Mutating an antibody Fv against TruB

The target was a segment, possibly a single domain, of tRNA pseudouridine(55) synthase TruB from Pasteurellaceae, an enzyme that converts a uridine in tRNA to pseudouridine. The site combined the end of a helix and its following loop with a strand near the C-terminus.

Target sequence: MKFANEQQLSELDRLLLPTDTAVSKLPALHLDAEQSKAIGFGQRVKFANEQQLSGQVRLFSAENLFLGVALIDGNIIRPQRLITQSA

Starting Fv: VH: QVQLQQSGPGLVKPSQTLSLTCGISGDSVSNPDARWNWLRQSPSRGLEWLGRTFYNGRWNNDYAVSMKSRITINPDTSRNQFSLQLNSVTPEDTAVYYCARIYDGGEADEDGDEAVWGRGTLVTVSS VL: QSVLTQPPSASGTPGQRVTISCSGSSSNIDSSDVNWYQQVPGKPPKLLIYYTDDRASGVSDRFSGSKSGTSASLAISGLQSEDEADYYCEAVDVSLNSWVFGGGTKLTVL

Here is the predicted structure of the unmutated complex.
Amino acid sequence: MKFANEQQLSELDRLLLPTDTAVSKLPALHLDAEQSKAIGFGQRVKFANEQQLSGQVRLFSAENLFLGVALIDGNIIRPQRLITQSA
Amino acid sequence: QVQLQQSGPGLVKPSQTLSLTCGISGDSVSNPDARWNWLRQSPSRGLEWLGRTFYNGRWNNDYAVSMKSRITINPDTSRNQFSLQLNSVTPEDTAVYYCARIYDGGEADEDGDEAVWGRGTLVTVSS
Amino acid sequence: QSVLTQPPSASGTPGQRVTISCSGSSSNIDSSDVNWYQQVPGKPPKLLIYYTDDRASGVSDRFSGSKSGTSASLAISGLQSEDEADYYCEAVDVSLNSWVFGGGTKLTVL
């Protein structure tokens, strides 16, 4: 089964896949609108990395919608597994 | 390993609907990592991205702004395929049409391919 | 017209280095990575470079990509007769919310 058991819940902005507790423990990173668009097309995205993040992160849009999981490479966000929301 | 098989008519009259189908073997149209794209190529316009469909917990579509009023891309999970419909065609829609699977994030599949393309289908729009 | 601008042709002799330019804007090349495709006549495009400078699987290290500002470049060193093909750049345009392509460059090996 490749279908996720849970749909994105837009009014709650709390959609984390319920079976992945490792994801819920990853640091959160919020993207601006342009970063979110580029990430939605699988592009790497620059950011200031002020929190000095490394490894995997959870990505959120400016509207707090879960976008997926990414890998941090210095000041570059590399998408790994994305969930795309309608704006 | 993954193969895309295109089918559909090669000749369409102006004002009619162009319909193409892309069959998938070796992967699932509902694979959440994959993006299922339609593109076309003509001498006058070069290579153009038309749109995509994909599943990430729900079905999503993205369409090029220029095509948005005329295009529909639909998955068919029971047949493991995805389709292109382009309404109200004109001779300017004559092109080779390609379907393609792309993984977001730039990862290659097991065969080392970051994108897998169908062979292309020449569609001529003429009366 | 294509959103990204490429010269319509380029040429070189075997063994030489050729560069193919791709000109865009702040809404595409400056804000996202650039991909490059090679297309031999009668075949679909084949990915050469993704993420601006990463080579796709099986692509010779004679191919390299780069970008600066709103421009990108594909370089082919040690030019060979089999490099004769059409080459396309591609980027995401965040204003159009779409993939955009260059018009293509026909490379001739003399």

Numbering ran sequentially along each chain, without an antibody scheme. Every statement about binding came from a prediction of the interface, so structures and outcomes alike were computed rather than measured.

At the start, heavy-chain W49 and R52 and light-chain V92, N97 and W99 surrounded target F41. Heavy-chain D33 formed a salt bridge with target R81, and light-chain D33 another with target R44. Each step was built on and compared with the reference, the best design up to that point.

Step 1. We began with heavy-chain F to Y at position 54 and G to M at 105, plus light-chain Y to W at 51 and V to A at 94: predicted to be a poorer binder than the reference. Light-chain Y51, in CDR-L2, had hydrogen-bonded to the backbone of target G42 and R44, while V94, in CDR-L3, had leaned on target K37. Both heavy-chain residues had only grazed the target. Alanine offers less packing surface than valine, but without a reliable pose the cause stayed open.

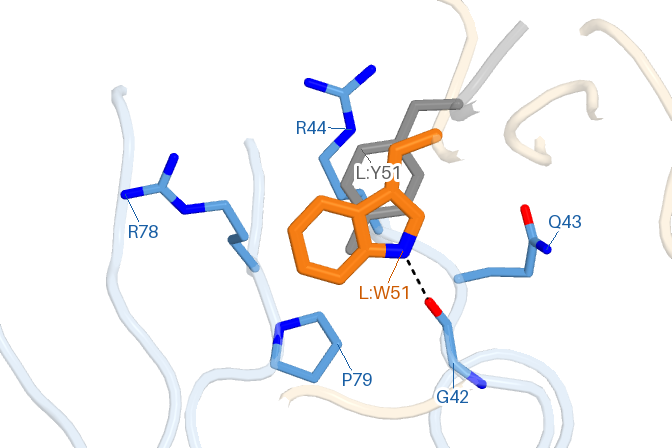
Light-chain Y to W at position 51 near target G42, Q43 and R44, with the old side chain gray, the new one orange and target residues blue. Dashes in these pictures mark polar contacts in a single prediction; the text counts only contacts that most of the models share.

Step 2. With heavy-chain G to L at position 57, D to F at 104 and D to Q at 111, plus light-chain S to G at 98, predicted affinity improved. In CDR-H2, G57 had made no lasting contact, whereas leucine packed against target I83, a hydrophobic pairing that plausibly helped. Heavy-chain F104 touched target G42 more lightly than aspartate had, Q111 stayed clear, and light-chain G98 brushed target F41 as serine had. The pose also shifted: light-chain D30 gained a salt bridge to target K46, and light-chain N97 stopped packing on F41. Credit could not be divided, and all four mutations entered the reference.

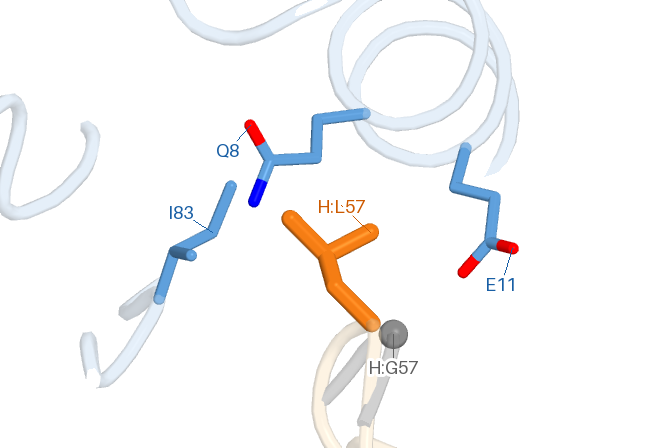
Heavy-chain G to L at position 57 near target Q8, E11 and I83, with the old binder laid onto the new pose.

Step 3. Heavy-chain G to T at position 106 and E to T at 107, with light-chain D to Q at 33 and Y to W at 51, were expected to impair binding severely. The CDR-H3 pair had lain beside target Q80, and light-chain D33 and Y51 had both held target R44. No dependable pose emerged, though neutral glutamine could not have kept the aspartate's salt bridge.

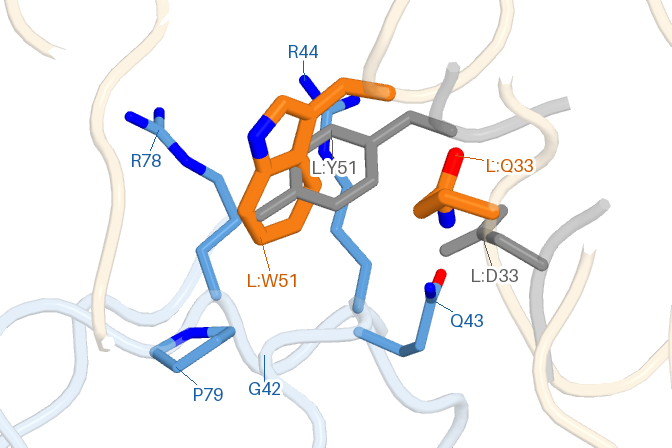
Light-chain Y to W at position 51 and D to Q at 33 near target G42, Q43 and R44.

Step 4. Heavy-chain R to I at position 52 and L to R at 57, with light-chain D to N at 33 and V to F at 92, made the modelled Fv bind far worse. Heavy-chain R52 had hydrogen-bonded to the backbone of target G40, which an isoleucine side chain cannot do. The other mutations put charge where leucine had met target I83, removed the charge facing R44, and added bulk beside F41. The model found no convincing pose, and any of these might have been responsible.

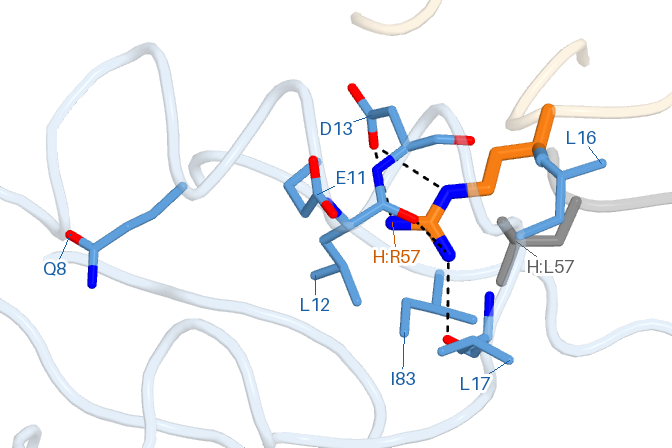
Heavy-chain L to R at position 57 near target Q8, E11 and I83.

Step 5. The variant with light-chain V to R at position 94 and W to L at 99 was compared with the reference, and its predicted binding was much worse. V94 had rested on target E34 and K37, and W99 on F41 and Q43. The new pose was uncertain, but arginine may have been repelled by K37, and leucine may have covered F41 less well than a broad ring.

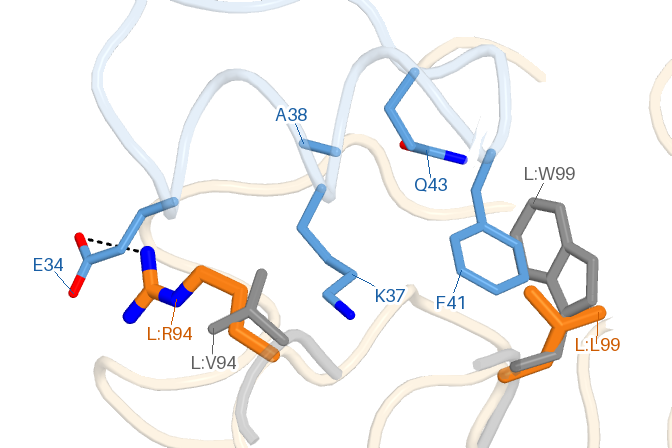
Light-chain V to R at position 94 and W to L at 99 near target E34, K37, F41 and Q43.

Step 6. The expected effect of light-chain V to R at position 94 and G to I at 98 was strongly detrimental. The valine beside target K37 was again replaced, now along with a glycine that had skimmed F41, and no pose could be trusted. Arginine was a suspect in both steps, though never tested alone, and branched isoleucine might have strained the loop.

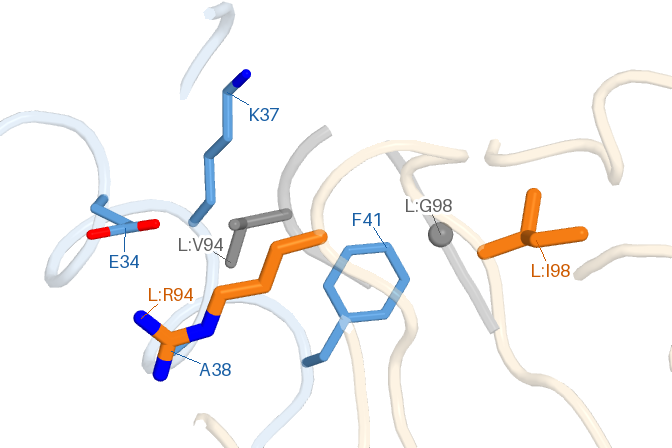
Light-chain V to R at position 94 and G to I at 98 near target E34, K37 and F41.

Step 7. Next came heavy-chain G to N at position 105 and G to F at 106: predicted to be on par with the reference. Both glycines had lightly touched the target around P79 and Q80. Asparagine only brushed target R81, while phenylalanine packed against G42, P79 and Q80. There was apparently room for a ring, but the extra contact brought no net gain, and neither mutation was kept.

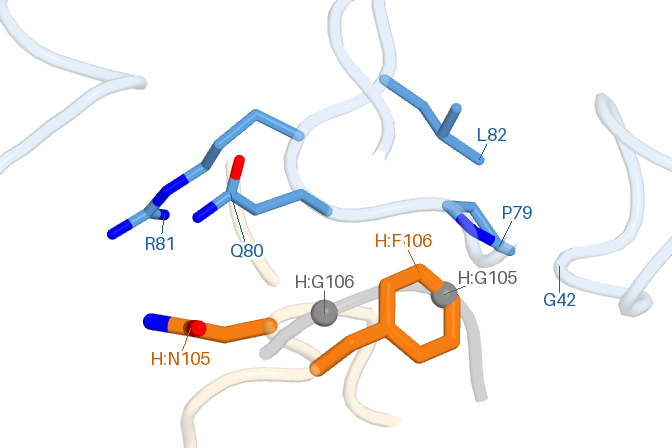
Heavy-chain G to N at position 105 and G to F at 106 near target G42, P79, Q80 and R81.

Step 8. With heavy-chain N to D at position 56 and R to I at 58, predicted affinity was compromised. N56 had hydrogen-bonded to the backbone of target L82; aspartate bonded to that of I83 and T84 instead, still packing on I83. Isoleucine settled against target Q85, which arginine had merely grazed. These contacts did not explain the decline, although burying a new negative charge could have been costly.

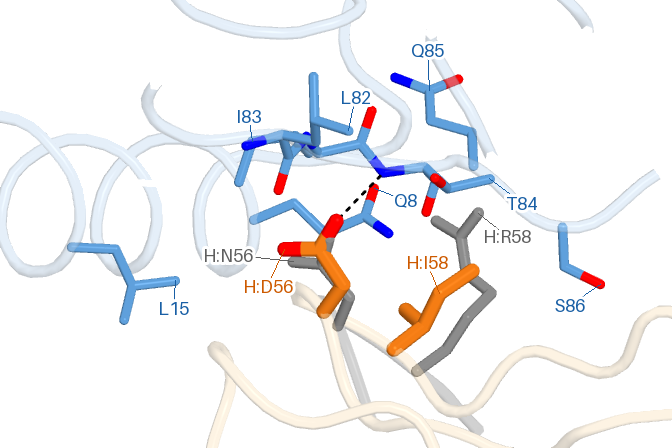
Heavy-chain N to D at position 56 and R to I at 58 near target L82, I83, T84 and Q85.

Step 9. Heavy-chain L to H at position 57 and F to V at 104 were predicted to weaken binding. L57 had packed against target I83, while F104 had only skimmed G42 and Q43. The variant had no reliable pose, but the more polar histidine was plausibly a poorer partner for I83.

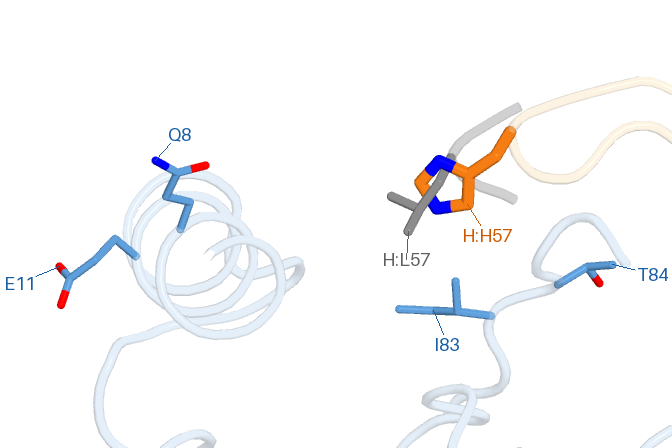
Heavy-chain L to H at position 57 near target Q8, E11, I83 and T84.

Step 10. Heavy-chain D to N at position 33, N to Q at 56 and G to F at 106, with light-chain D to T at 33, made the Fv bind far worse in the prediction. The aspartates had paired with target R81 and R44, and heavy-chain N56 had bonded to the L82 backbone. No credible pose was found. Since F106 had been tolerated in step 7, the lost charges seemed likelier causes, perhaps along with the longer glutamine.

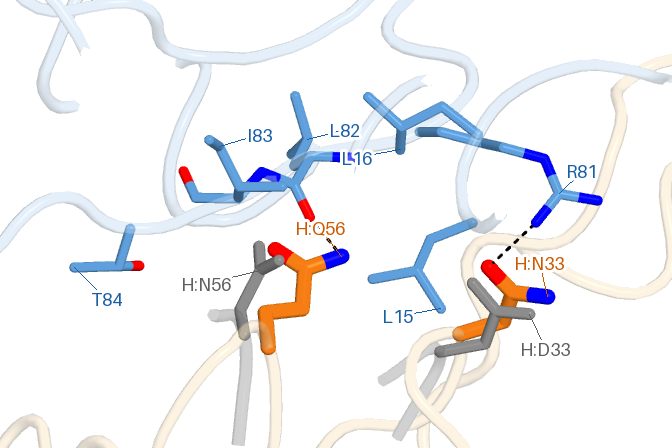
Heavy-chain D to N at position 33 and N to Q at 56 near target R81, L82 and I83.

Step 11. The variant with heavy-chain F to N at position 54 and light-chain G to T at 98 was predicted to bind much worse than the reference. The old residues had made only glancing contact, with target T84 and F41 respectively, and the new pose was unresolved. Such light contacts did not account for the loss; these residues may have supported the shapes of their loops.

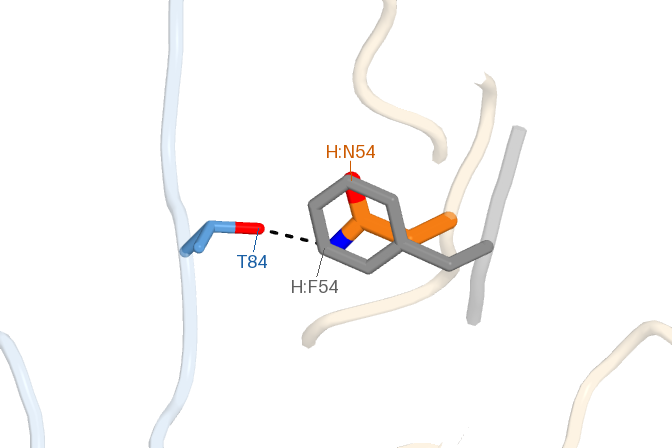
Heavy-chain F to N at position 54 near target T84.

Step 12. The computed effect of heavy-chain F to L at position 104, G to A at 105 and E to D at 107, with light-chain D to N at 33, was strongly detrimental. Of the CDR-H3 residues, only E107 had packed firmly, against target Q80. No trustworthy pose emerged. Asparagine preserved the size of light-chain D33 but removed its charge, again casting suspicion on the lost salt bridge to target R44.

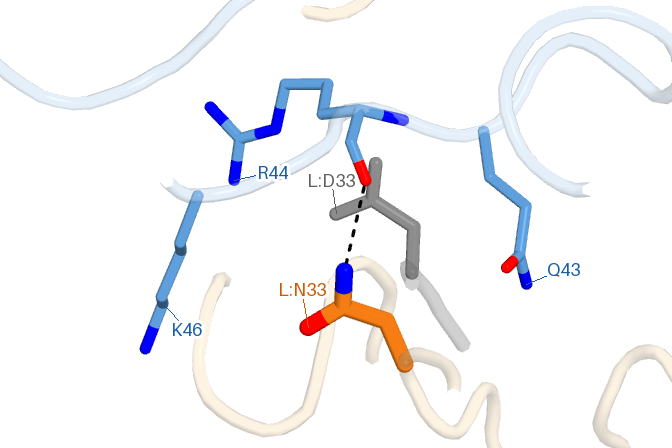
Light-chain D to N at position 33 near target Q43, R44 and K46.

Step 13. Then came heavy-chain E to D at position 107 and light-chain S to A at 31: predicted to be a better binder than the reference. The shorter aspartate touched target Q80 less than glutamate had, and alanine brushed R44 and V45 just as serine had. Next door, light-chain S32 exchanged packing on target Q43 for a hydrogen bond to the R44 backbone, so the benefit may have been indirect. Both mutations were carried forward.

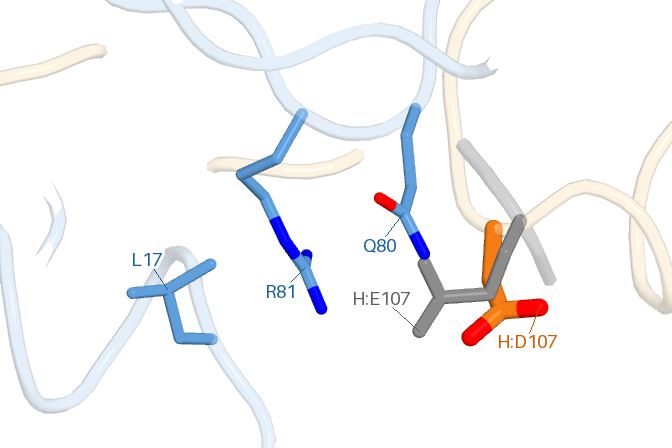
Heavy-chain E to D at position 107 near target Q80 and R81.

Step 14. With heavy-chain F to H at position 104 and G to H at 106, plus light-chain Y to W at 51 and W to S at 99, predicted affinity was badly compromised. The histidines gained contact, H104 with target F41 and G42 and H106 with Q80, and light-chain W51 kept the tyrosine's hydrogen bonds. But light-chain S99 lost the tryptophan's packing on target F41 and Q43, and S32 lost its bond to R44. Uncovering F41 was a plausible cause, consistent with step 5.

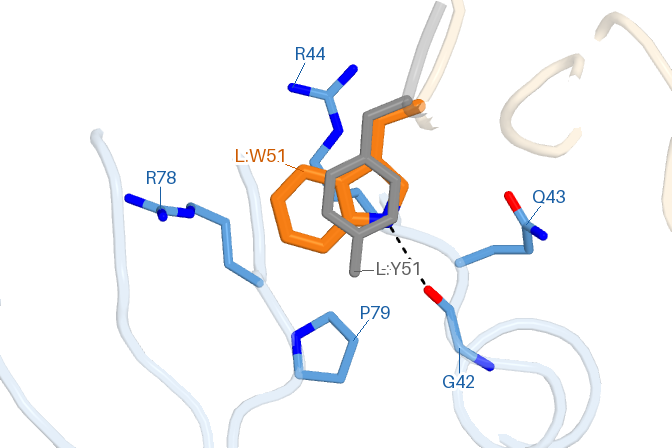
Light-chain Y to W at position 51 near target G42, R44 and P79.

Step 15. Heavy-chain G to A at position 105 and light-chain Y to W at 51 were predicted to improve binding. Alanine packed against target P79, which glycine had only grazed, and neighboring heavy-chain G106 gained a backbone-to-backbone hydrogen bond with that proline. The methyl group may have steadied the loop. Tryptophan preserved the tyrosine's bonds to target G42 and R44 and its packing on Q43, R44 and R78. Both mutations joined the reference. Each had appeared in poorer variants, so those losses likely depended on the accompanying mutations.

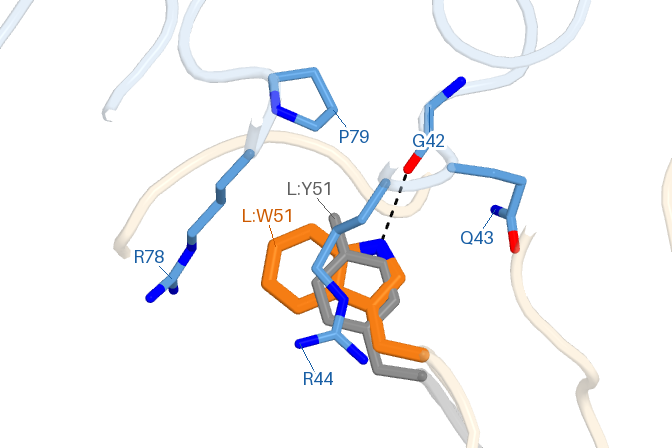
Light-chain Y to W at position 51 near target G42, Q43, R44 and R78.

Step 16. Heavy-chain R to K at position 35 and N to Y at 61, with light-chain S to G at 32 and G to S at 98, made the modelled Fv bind far worse. Light-chain G32 lost the serine's hydrogen bond to target R44, while S98 brushed F41 as glycine had. Heavy-chain K35 lost a faint contact with target L82, and position 61 stayed clear. Heavy-chain A105 and G106 also lost their packing and hydrogen bond with target P79, suggesting a disturbance beyond the mutated sites.

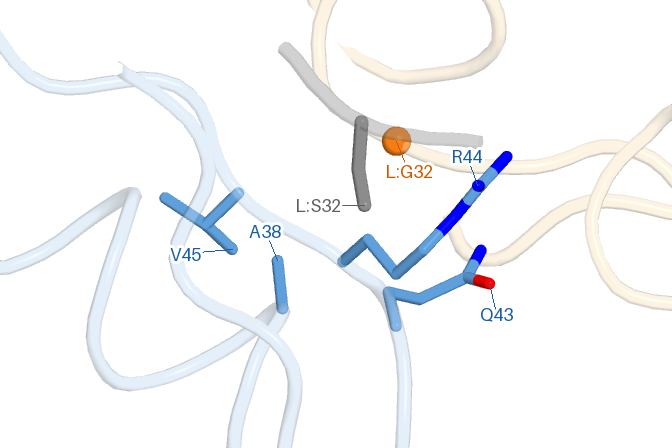
Light-chain S to G at position 32 near target Q43, R44 and V45.

The best design overall came from step 15 and combined the mutations of steps 2, 13 and 15. It was predicted to bind far better than the start, with moderate confidence in its interface.

Final Fv: VH: QVQLQQSGPGLVKPSQTLSLTCGISGDSVSNPDARWNWLRQSPSRGLEWLGRTFYNLRWNNDYAVSMKSRITINPDTSRNQFSLQLNSVTPEDTAVYYCARIYFAGDADEQGDEAVWGRGTLVTVSS VL: QSVLTQPPSASGTPGQRVTISCSGSSSNIDASDVNWYQQVPGKPPKLLIYWTDDRASGVSDRFSGSKSGTSASLAISGLQSEDEADYYCEAVDVSLNGWVFGGGTKLTVL

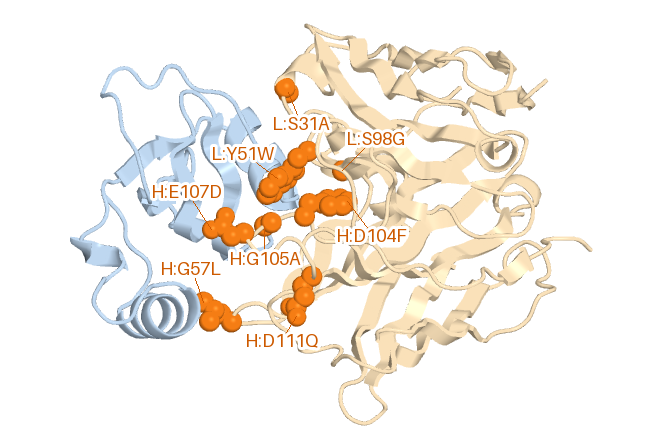
The final complex, with the target pale blue, the binder pale orange and side chains that differ from the start as orange spheres.

So what did this target want? Mutations always came in groups, so each preference remained an inference. The predictions favored enclosing target F41 with heavy-chain W49 and R52 and light-chain V92 and W99. They favored acidic partners for its basic residues: heavy-chain D33 for R81, light-chain D33 for R44 and light-chain D30 for K46. Exposed target backbone was met by heavy-chain R52 and N56, light-chain S32 and an aromatic residue at light-chain 51.

Around this core, the predictions favored heavy-chain leucine at 57 against target Q8, E11 and I83, alanine at 105 against P79, and aspartate at 107, which hydrogen-bonded to Q80 in the final model. In the light chain, they favored valine at 94 beside target K37 and glycine at 98. The mutations to avoid were those that recurred in poorer predicted binders: neutralizing light-chain D33, shrinking W99, replacing V94 or enlarging G98, and putting a polar or charged side chain at heavy-chain 57.